# Side-chain edits in a minibinder against a Photobacterium phosphoreum glutathione binding-like protein

Target, the glutathione binding-like protein (possibly a single domain of it): MADKYNDFISNDIISRTKTIEWLFYQASTEGTVFGAYGHFSTYHNDKIIDTYPRERYLKETIIVLNYINSELNNKLFLVENKYSIADIAMFPWIIWIINFYNIEDVIDMSIYSNITDWVARCCARPETIKGLDTYHYLNIKNNQ

Starting binder, 66 residues: SIVDTVLEIIEESDDLEEAIEKVLEVIVEFPPSLSSSDDDEEKKEELQKAFQILNFLIIEYVEQNN

This is the structural model for those sequences.
Amino acid sequence: MADKYNDFISNDIISRTKTIEWLFYQASTEGTVFGAYGHFSTYHNDKIIDTYPRERYLKETIIVLNYINSELNNKLFLVENKYSIADIAMFPWIIWIINFYNIEDVIDMSIYSNITDWVARCCARPETIKGLDTYHYLNIKNNQ
Amino acid sequence: SIVDTVLEIIEESDDLEEAIEKVLEVIVEFPPSLSSSDDDEEKKEELQKAFQILNFLIIEYVEQNN
């Protein structure tokens, strides 16, 4: 009974608690730090003269990346090697800082191999794309 | 817009898991090169709103599976 309703979150109390802790980390730290870095480095960059906030949030970004990378050591996913809502909350921000904030211009992401391998695993999941009509969304965006 | 696409997904999806997966796909597969102009800042704002919507769906998912 219990597992059919919890594809993205475990009913095991230890795993569920860890999942909720990651959700708090994303809301309080990952998203806010990465978003602040983006604000002071790329978004509205032509209006910001003082470089100290960008440098500060770059350092905070590195702290977040170090933490995530270390937590992924010898793990496939953030909680008990099983894809969960914790991964769903966390991994899109990595893609975002690479693609839109160009973090690779200032950080060598190859040193975070646990993160890059983890993001690739999250993106390659068949269930991540099974409900998406990729042809439909591409036609909306790409067909003039 | 990205936000309009996300809101349509939520309206059309059969359940919250489907909505989450489809919204996640929009967020992670949205290519920056779709904008050939200086509109990248508007796209970044739209994607930030999409992240906020995803976070809302995640909170609802946790509540439904309590």
């Amino acid at each position: 009974m219990a597992d059919k309703y919890n594809d993205f979150i475990s009913n095991d109390i230890i795993s569920r608690t860890k999942t909720i802790e990651w959700l708090f980390y994303q809301a309080s730290t990952e998203g806010t730090v990465f978003g602040a870095y983006g604000h002071f480095s790329t978004y509205h960059n032509d209006k910001i003269i003082d470089t100290y906030p960008r440098e500060r949030y770059l350092k905070e970004t590195i702290i977040v990346l170090n933490y995530i990378n270390s937590e992924l050591n010898n793990k496939l996913f953030l909680v008990e090697n099983k894809y969960s809502i914790a991964d769903i909350a966390m991994f899109p921000w990595i893609i975002w800082i690479i693609n839109f904030y160009n973090i690779e211009d200032v950080i060598d992401m190859s040193i975070y191999s646990n993160i890059t391998d983890w993001v690739a695993r999250c993106c390659a999941r068949p269930e991540t794309i099974k409900g998406l009509d990729t042809y439909h969304y591409l036609n909306i965006k790409n067909n003039q | 817009s990205i936000v309009d696409t996300v809101l349509e997904i939520i309206e059309e999806s059969d359940d919250l898991e489907e909505a989450i997966e489809k919204v996640l796909e929009v967020i992670v597969e949205f290519p920056p090169s779709l904008s050939s102009s200086d509109d990248d800042e508007e796209k970044k704002e739209e994607l930030q709103k999409a992240f906020q919507i995803l976070n809302f769906l995640i909170i609802e998912y946790v509540e439904q599976n309590n």

The site on the target was largely helical and rich in nonpolar side chains. One stretch supplied Ile85, Ile88, Ala89, Phe91, Pro92, Trp93, Ile95, Trp96 and Phe100, another supplied Arg16, Leu23 and Gln26, and a loop near the N terminus added Asp7, Phe8 and Ile9. The binder faced this surface with its second and third helices.

All structures were predicted, and each effect reflects a computed assessment of the modelled interface rather than a measurement. Each round applied one edit to the template, meaning the best design up to that point, and was judged against it.

## The target's N-terminal loop and the binder's periphery

In round 1, the edit of asparagine 65 to glutamate was computed to be unfavorable. Asn65, near the binder's C terminus, had formed a hydrogen bond through its backbone to target Arg16. Glu65 lay against target Ile9 and no longer made that bond. Trading a polar link for a charged group beside a hydrophobic residue may account for the loss. The template kept Asn65.

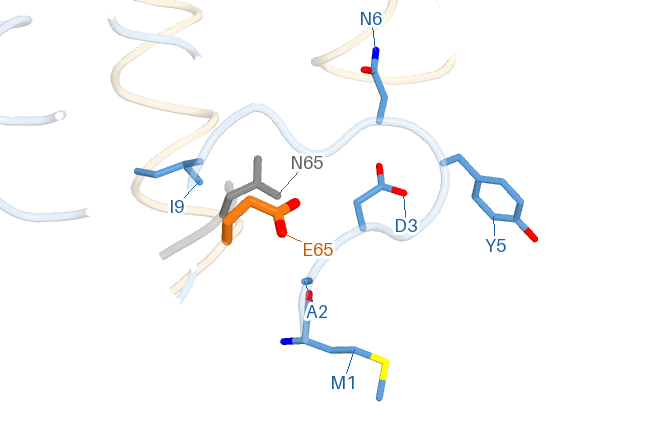
Asparagine 65 to glutamate near target Tyr5, Asn6 and Ile9, with the old side chain in gray, the new one in orange and target residues in blue. Here and below, any dashes link polar atoms that lie close in one sampled model; a bond that most other predictions lack is treated as absent in the text.

Round 2 changed arginine's place into the interface with the edit of glutamate 17 to arginine, which was computed to be neutral. On the binder's second helix, Glu17 had touched target Phe8 while sitting near the like charge of target Asp7. Arg17 kept the Phe8 contact, reached target Tyr5 and Asn6, and hydrogen-bonded to the Tyr5 backbone. Relieving the apparent repulsion brought no net gain, so it was probably a minor cost. The edit was not kept.

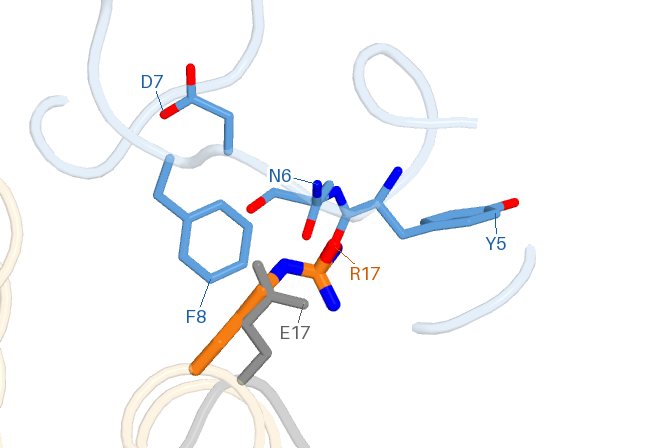
Glutamate 17 to arginine, with target Tyr5, Asn6, Asp7 and Phe8.

Tyrosine 61 to valine, in round 3, was computed to be strongly unfavorable. Tyr61, late in the third helix, had rested on target Phe8 and Ile9 and hydrogen-bonded to the Phe8 backbone. With valine, the binder could not be placed reliably on the target. Valine lacks both the reach of the ring and its hydroxyl, and either loss could have mattered. Tyr61 stayed.

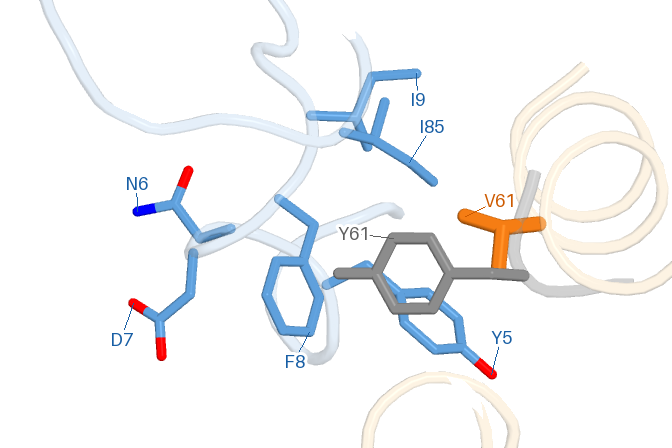
Tyrosine 61 to valine, with target Phe8, Ile9 and Ile85 among the residues drawn.

For proline 32 to isoleucine, round 4 gave a neutral computed effect. Both side chains, in the loop after the binder's second helix, only grazed target Asn99. Binder Leu34 gained a contact with target Phe100, but this brought no evident benefit, and the template was unchanged.

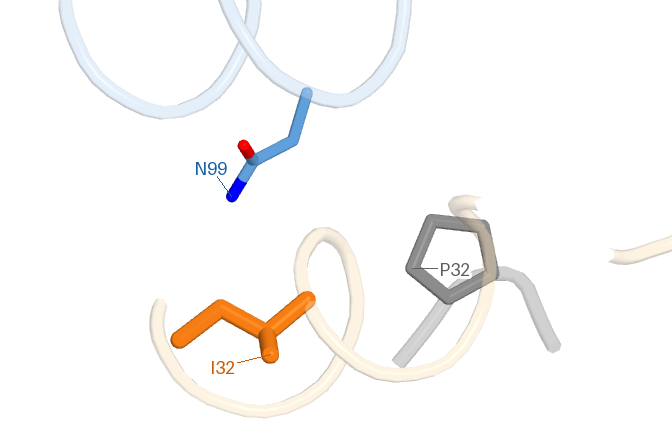
Proline 32 to isoleucine near target Asn99, with the old binder superposed on the new pose.

Round 5 took threonine 5 to glutamate and was computed to be neither favorable nor unfavorable. Neither residue, on the binder's first helix, kept up any contact with the target, which probably explains why the added charge was tolerated. Thr5 was retained.

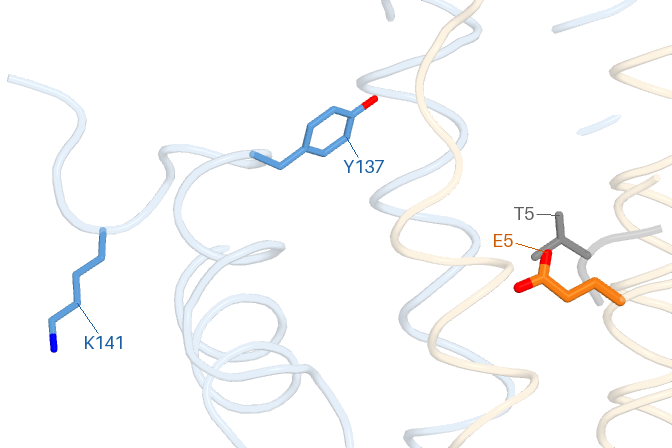
Threonine 5 to glutamate, with target Tyr137 and Lys141.

## The third helix against target Trp93 and Trp96

The edit of phenylalanine 51 to methionine in round 6 was computed to be strongly favorable. Met51 lay against target Pro92, Trp93 and Trp96, just as Phe51 had, but the surrounding contacts changed. Binder Ile20 reached target Phe8, binder Glu41 reached target Thr42, and the backbone of binder Lys44 hydrogen-bonded to target Trp96. Meanwhile binder Leu24 and Val28 lost target Pro92, and Val28 also lost target Ile95.

A flexible, nonpolar methionine may have fitted among the target's rings better than a rigid phenyl group did, letting the helices settle differently. The Met51 design became the template.

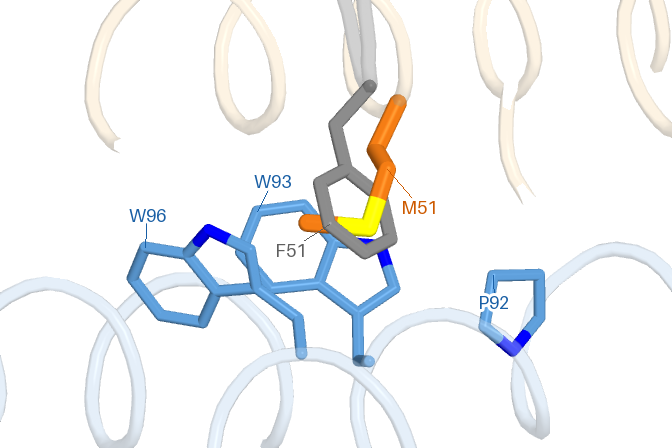
Phenylalanine 51 to methionine, with target Pro92, Trp93 and Trp96.

In round 7, asparagine 55 to isoleucine was computed to be strongly unfavorable. One helical turn beyond Met51, the binder's Asn55 had hydrogen-bonded to target Gln26 and Trp93 and to the backbone of target Ala89. Ile55 still touched Gln26 and Ala89, but its side chain could neither donate nor accept a hydrogen bond. The recent gains at binder Glu41 and Lys44 disappeared, as did a contact between binder Gln52 and target Trp93, while binder Val28 returned to target Pro92 and Ile95.

The amide seems to have satisfied polar groups within an otherwise greasy surface, and it may have helped fix the position of the helix. The template kept Asn55.

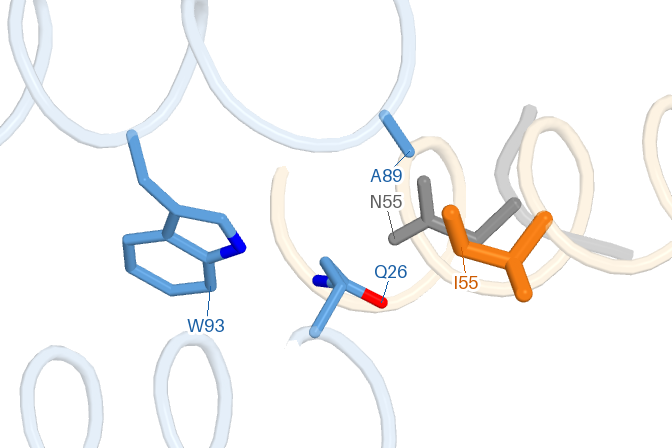
Asparagine 55 to isoleucine, with target Gln26, Ala89 and Trp93.

Round 8, methionine 51 to lysine, had a strongly unfavorable computed effect. Where Met51 had nestled against target Pro92, Trp93 and Trp96, lysine gave no dependable model of the complex. Lysine is also long and flexible, so the likely problem was the cost of burying its charge. With phenylalanine, methionine and lysine compared, the position appeared to need a side chain both pliable and nonpolar. Met51 remained.

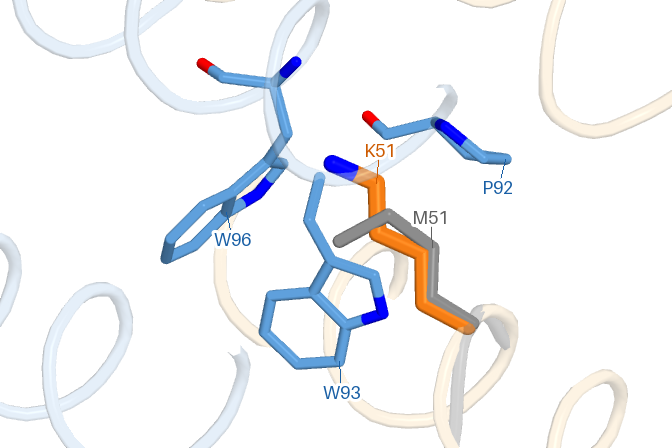
Methionine 51 to lysine beside target Pro92, Trp93 and Trp96, with the variant superposed on the earlier pose.

## The second helix and the loop that follows it

Glutamate 21 to leucine was computed to be neutral in round 9. Glu21 had touched target Phe8, and Leu21 touched both Phe8 and target Tyr5. Binder Leu24 picked up target Thr128, while binder Ile20 lost target Ile88. These shifts may have offset one another, and the edit was not adopted.

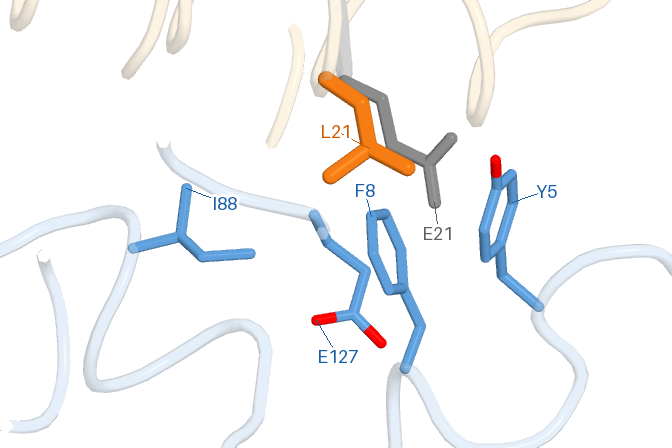
Glutamate 21 to leucine, with target Tyr5, Phe8, Ile88 and Glu127.

Round 10 changed isoleucine 20 to histidine, an edit computed to be strongly unfavorable. The binder's Ile20 had bridged target Phe8 and Ile88, and with histidine the binder's placement became uncertain. A flat, polar ring was probably a poor substitute for a branched hydrocarbon between these nonpolar residues. The template was unchanged.

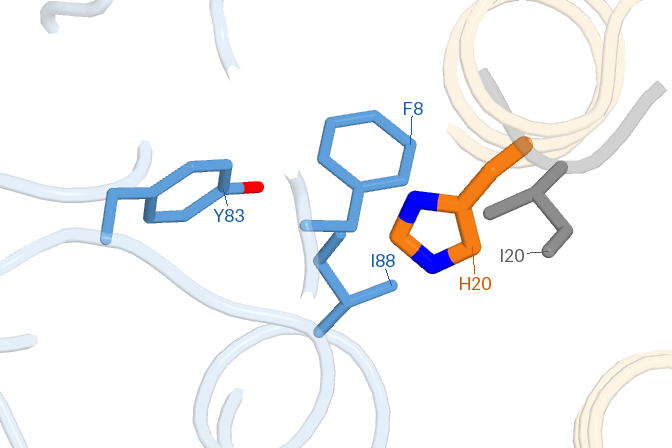
Isoleucine 20 to histidine beside target Phe8, Tyr83 and Ile88, with the variant superposed on the earlier pose.

The computed effect of phenylalanine 30 to methionine, in round 11, was neutral. From the binder's loop, Phe30 had leaned on target Phe100, which Met30 only brushed. Binder Glu41 also lost target Thr42. Neither contact therefore seemed essential, although the template kept Phe30.

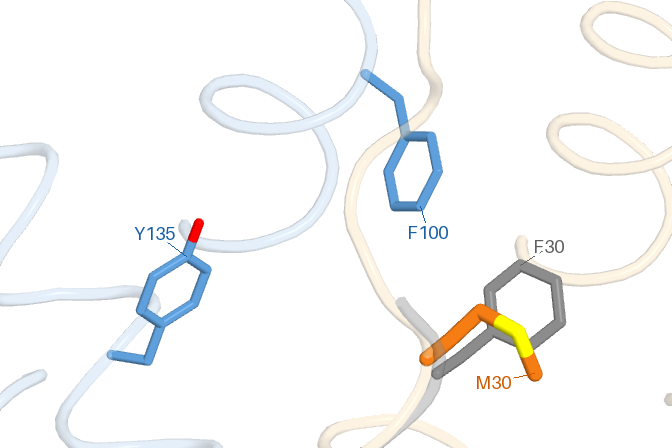
Phenylalanine 30 to methionine, with target Phe100 and Tyr135.

In round 12, leucine 24 to lysine was computed to be strongly unfavorable. Binder Leu24, a turn beyond Ile20, had covered target Ile88 and Phe91. The lysine variant had no reliably predicted position on the target. As at position 51, a charge directed into a hydrophobic patch was the likely cause, and Leu24 was retained.

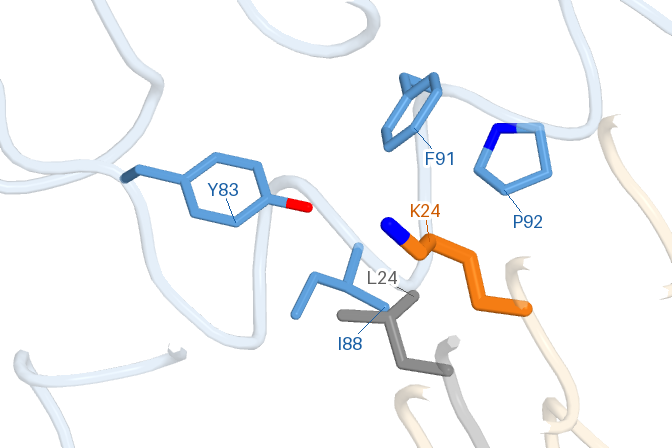
Leucine 24 to lysine, with target Tyr83, Ile88, Phe91 and Pro92.

Isoleucine 20 to alanine, in round 13, was computed to be strongly unfavorable. Ala20 gave up the isoleucine's contacts with target Phe8 and Ile88 and formed no lasting ones of its own. The binder shifted on the target, parting its Phe30 from target Phe100 and its Tyr61 from target Ile9. Alanine is nonpolar but short, whereas histidine had been bulky but polar, which suggests that this position required both bulk and hydrophobicity. Ile20 stayed in the binder.

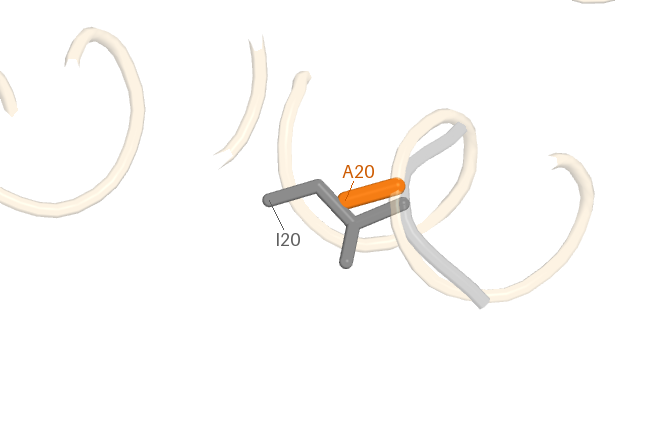
Isoleucine 20 to alanine, with the old binder superposed on the new pose and no target residue near enough to be drawn.

For round 14, valine 28 to phenylalanine, the computed effect was unfavorable. Near the end of the second helix, Val28 had touched target Phe91. Phe28 extended further, to target Pro92, Ile95, Gly131, Leu132 and Tyr135, and binder Val62 gained target Ile9. However, binder Phe30 left target Phe100, and the backbone hydrogen bond from binder Lys44 to target Trp96 was lost. The larger ring may have made its own contacts at the expense of the neighboring fit. The template kept Val28.

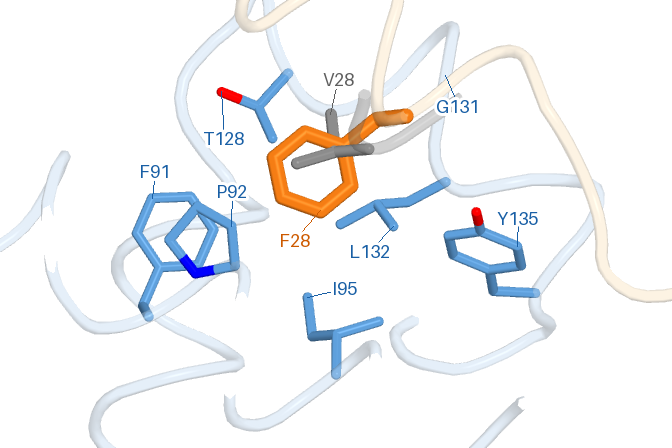
Valine 28 to phenylalanine, with target Phe91, Pro92, Ile95, Leu132 and Tyr135 among the residues drawn.

## The flanks of the site and the surface around target Ile85

Round 15, serine 37 to aspartate, was computed to be neutral. Ser37, in the loop before the binder's third helix, had skimmed target Tyr43. Asp37 made no persistent contact, and binder Glu45 met Tyr43 instead. The position seemed too peripheral for the charge to matter, and the edit was not kept.

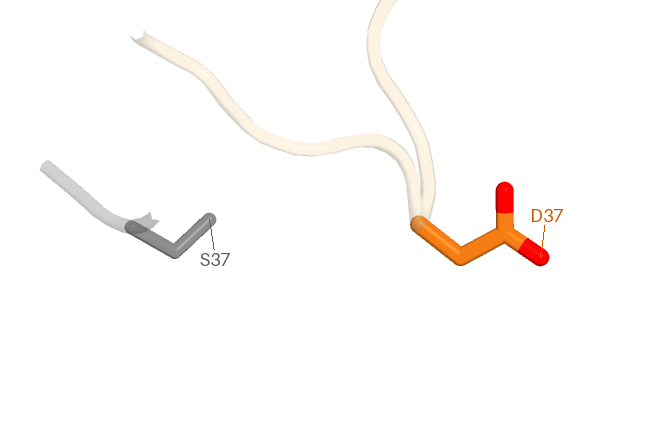
Serine 37 to aspartate, with the old binder superposed on the new pose and no target residue within drawing range.

In round 16, glutamate 17 to leucine produced no appreciable computed change. Leu17 kept the contact with target Phe8 and removed the negative charge near target Asp7. Binder Ile20 lost target Phe8 and Ile88, and binder Tyr61 no longer rested on Phe8; the contacts do not explain why these losses carried no net cost. Acidic, basic and nonpolar residues had all fared alike at position 17, and Glu17 remained.

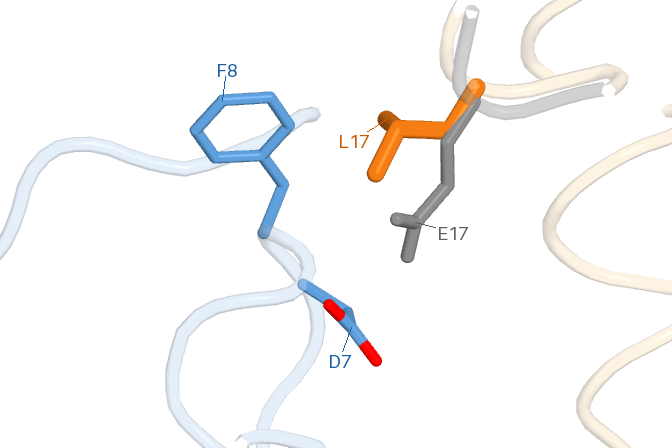
Glutamate 17 to leucine, with target Asp7 and Phe8.

The edit of isoleucine 58 to alanine in round 17 was computed to be favorable. On the third helix, Ile58 had pressed against target Leu23, Ile85, Ile88 and Ala89, whereas Ala58 touched only Ile85. Around it, binder Ile20 gained target Ile85, binder Val62 gained target Ile9, and binder Tyr61 showed its hydrogen bond to the backbone of target Phe8 again. Removing bulk may have let the binder sit closer, and alanine also suits a helix better than isoleucine does. This design, carrying Met51 and Ala58, became the template.

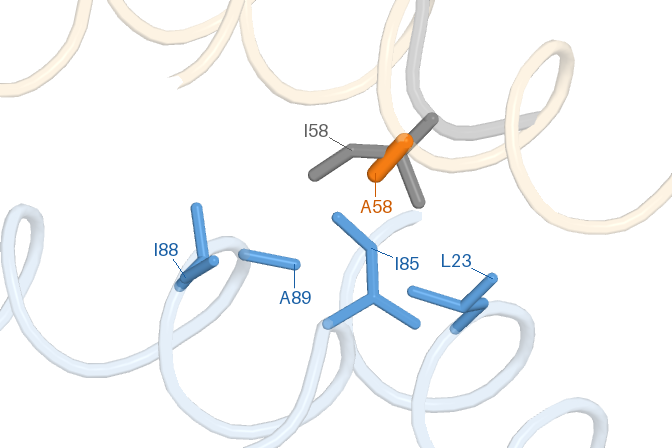
Isoleucine 58 to alanine, with target Leu23, Ile85, Ile88 and Ala89.

Glutamate 29 to histidine, in round 18, was computed to be neutral. Glu29, at the end of the second helix, had made no sustained contact with the target. His29 touched target Thr128 and hydrogen-bonded to its backbone. A bond at the edge of the site probably offered little over hydration by water, and the edit was not carried forward.

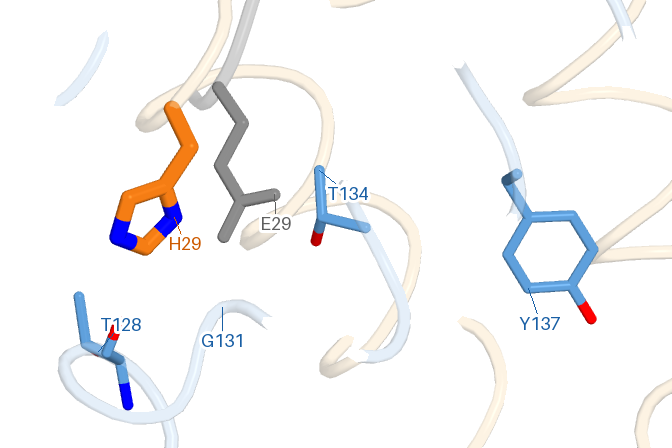
Glutamate 29 to histidine, with target Thr128, Gly131, Thr134 and Tyr137.

## The assembled interface

The best design overall came from round 17 and combined phenylalanine 51 to methionine with isoleucine 58 to alanine. Together these edits were computed to be strongly favorable relative to the starting binder, and the interface was predicted with confidence.

Final binder: SIVDTVLEIIEESDDLEEAIEKVLEVIVEFPPSLSSSDDDEEKKEELQKAMQILNFLAIEYVEQNN

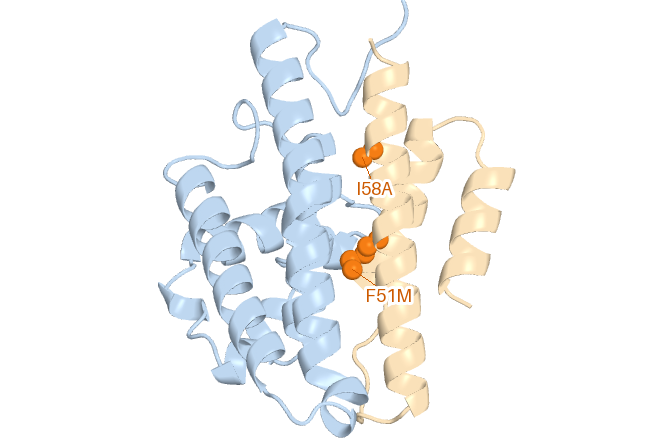
The whole final complex, with the target in pale blue, the binder in pale orange and the side chains that differ from the start as orange spheres.

The predictions favored a nonpolar core with precisely placed polar groups. On the binder's second helix, that meant sizeable aliphatic residues: Ile20 against target Phe8, Ile85 and Ile88, and Leu24 against target Ile88 and Phe91. On the third helix, they favored flexible Met51 against target Pro92, Trp93 and Trp96, and small Ala58 against target Ile85. Binder Asn55 supplied hydrogen bonds to target Gln26, Trp93 and the Ala89 backbone, while binder Tyr61 offered a ring and a hydroxyl to the target's Phe8 loop. Asparagine was preferred to glutamate at binder position 65, beside target Arg16.

The changes to avoid, by these predictions, were a positive charge at binder position 24 or 51, a polar or very small residue at 20, a hydrocarbon in place of the amide at 55, a short side chain at 61, and excess bulk at 28 or 58. Binder positions 5, 17, 21, 29, 30, 32 and 37 tolerated the substitutions tried but gained nothing from them. Across the site, the models favored side chains that let both helices fit the target together over those that simply added contacts of their own.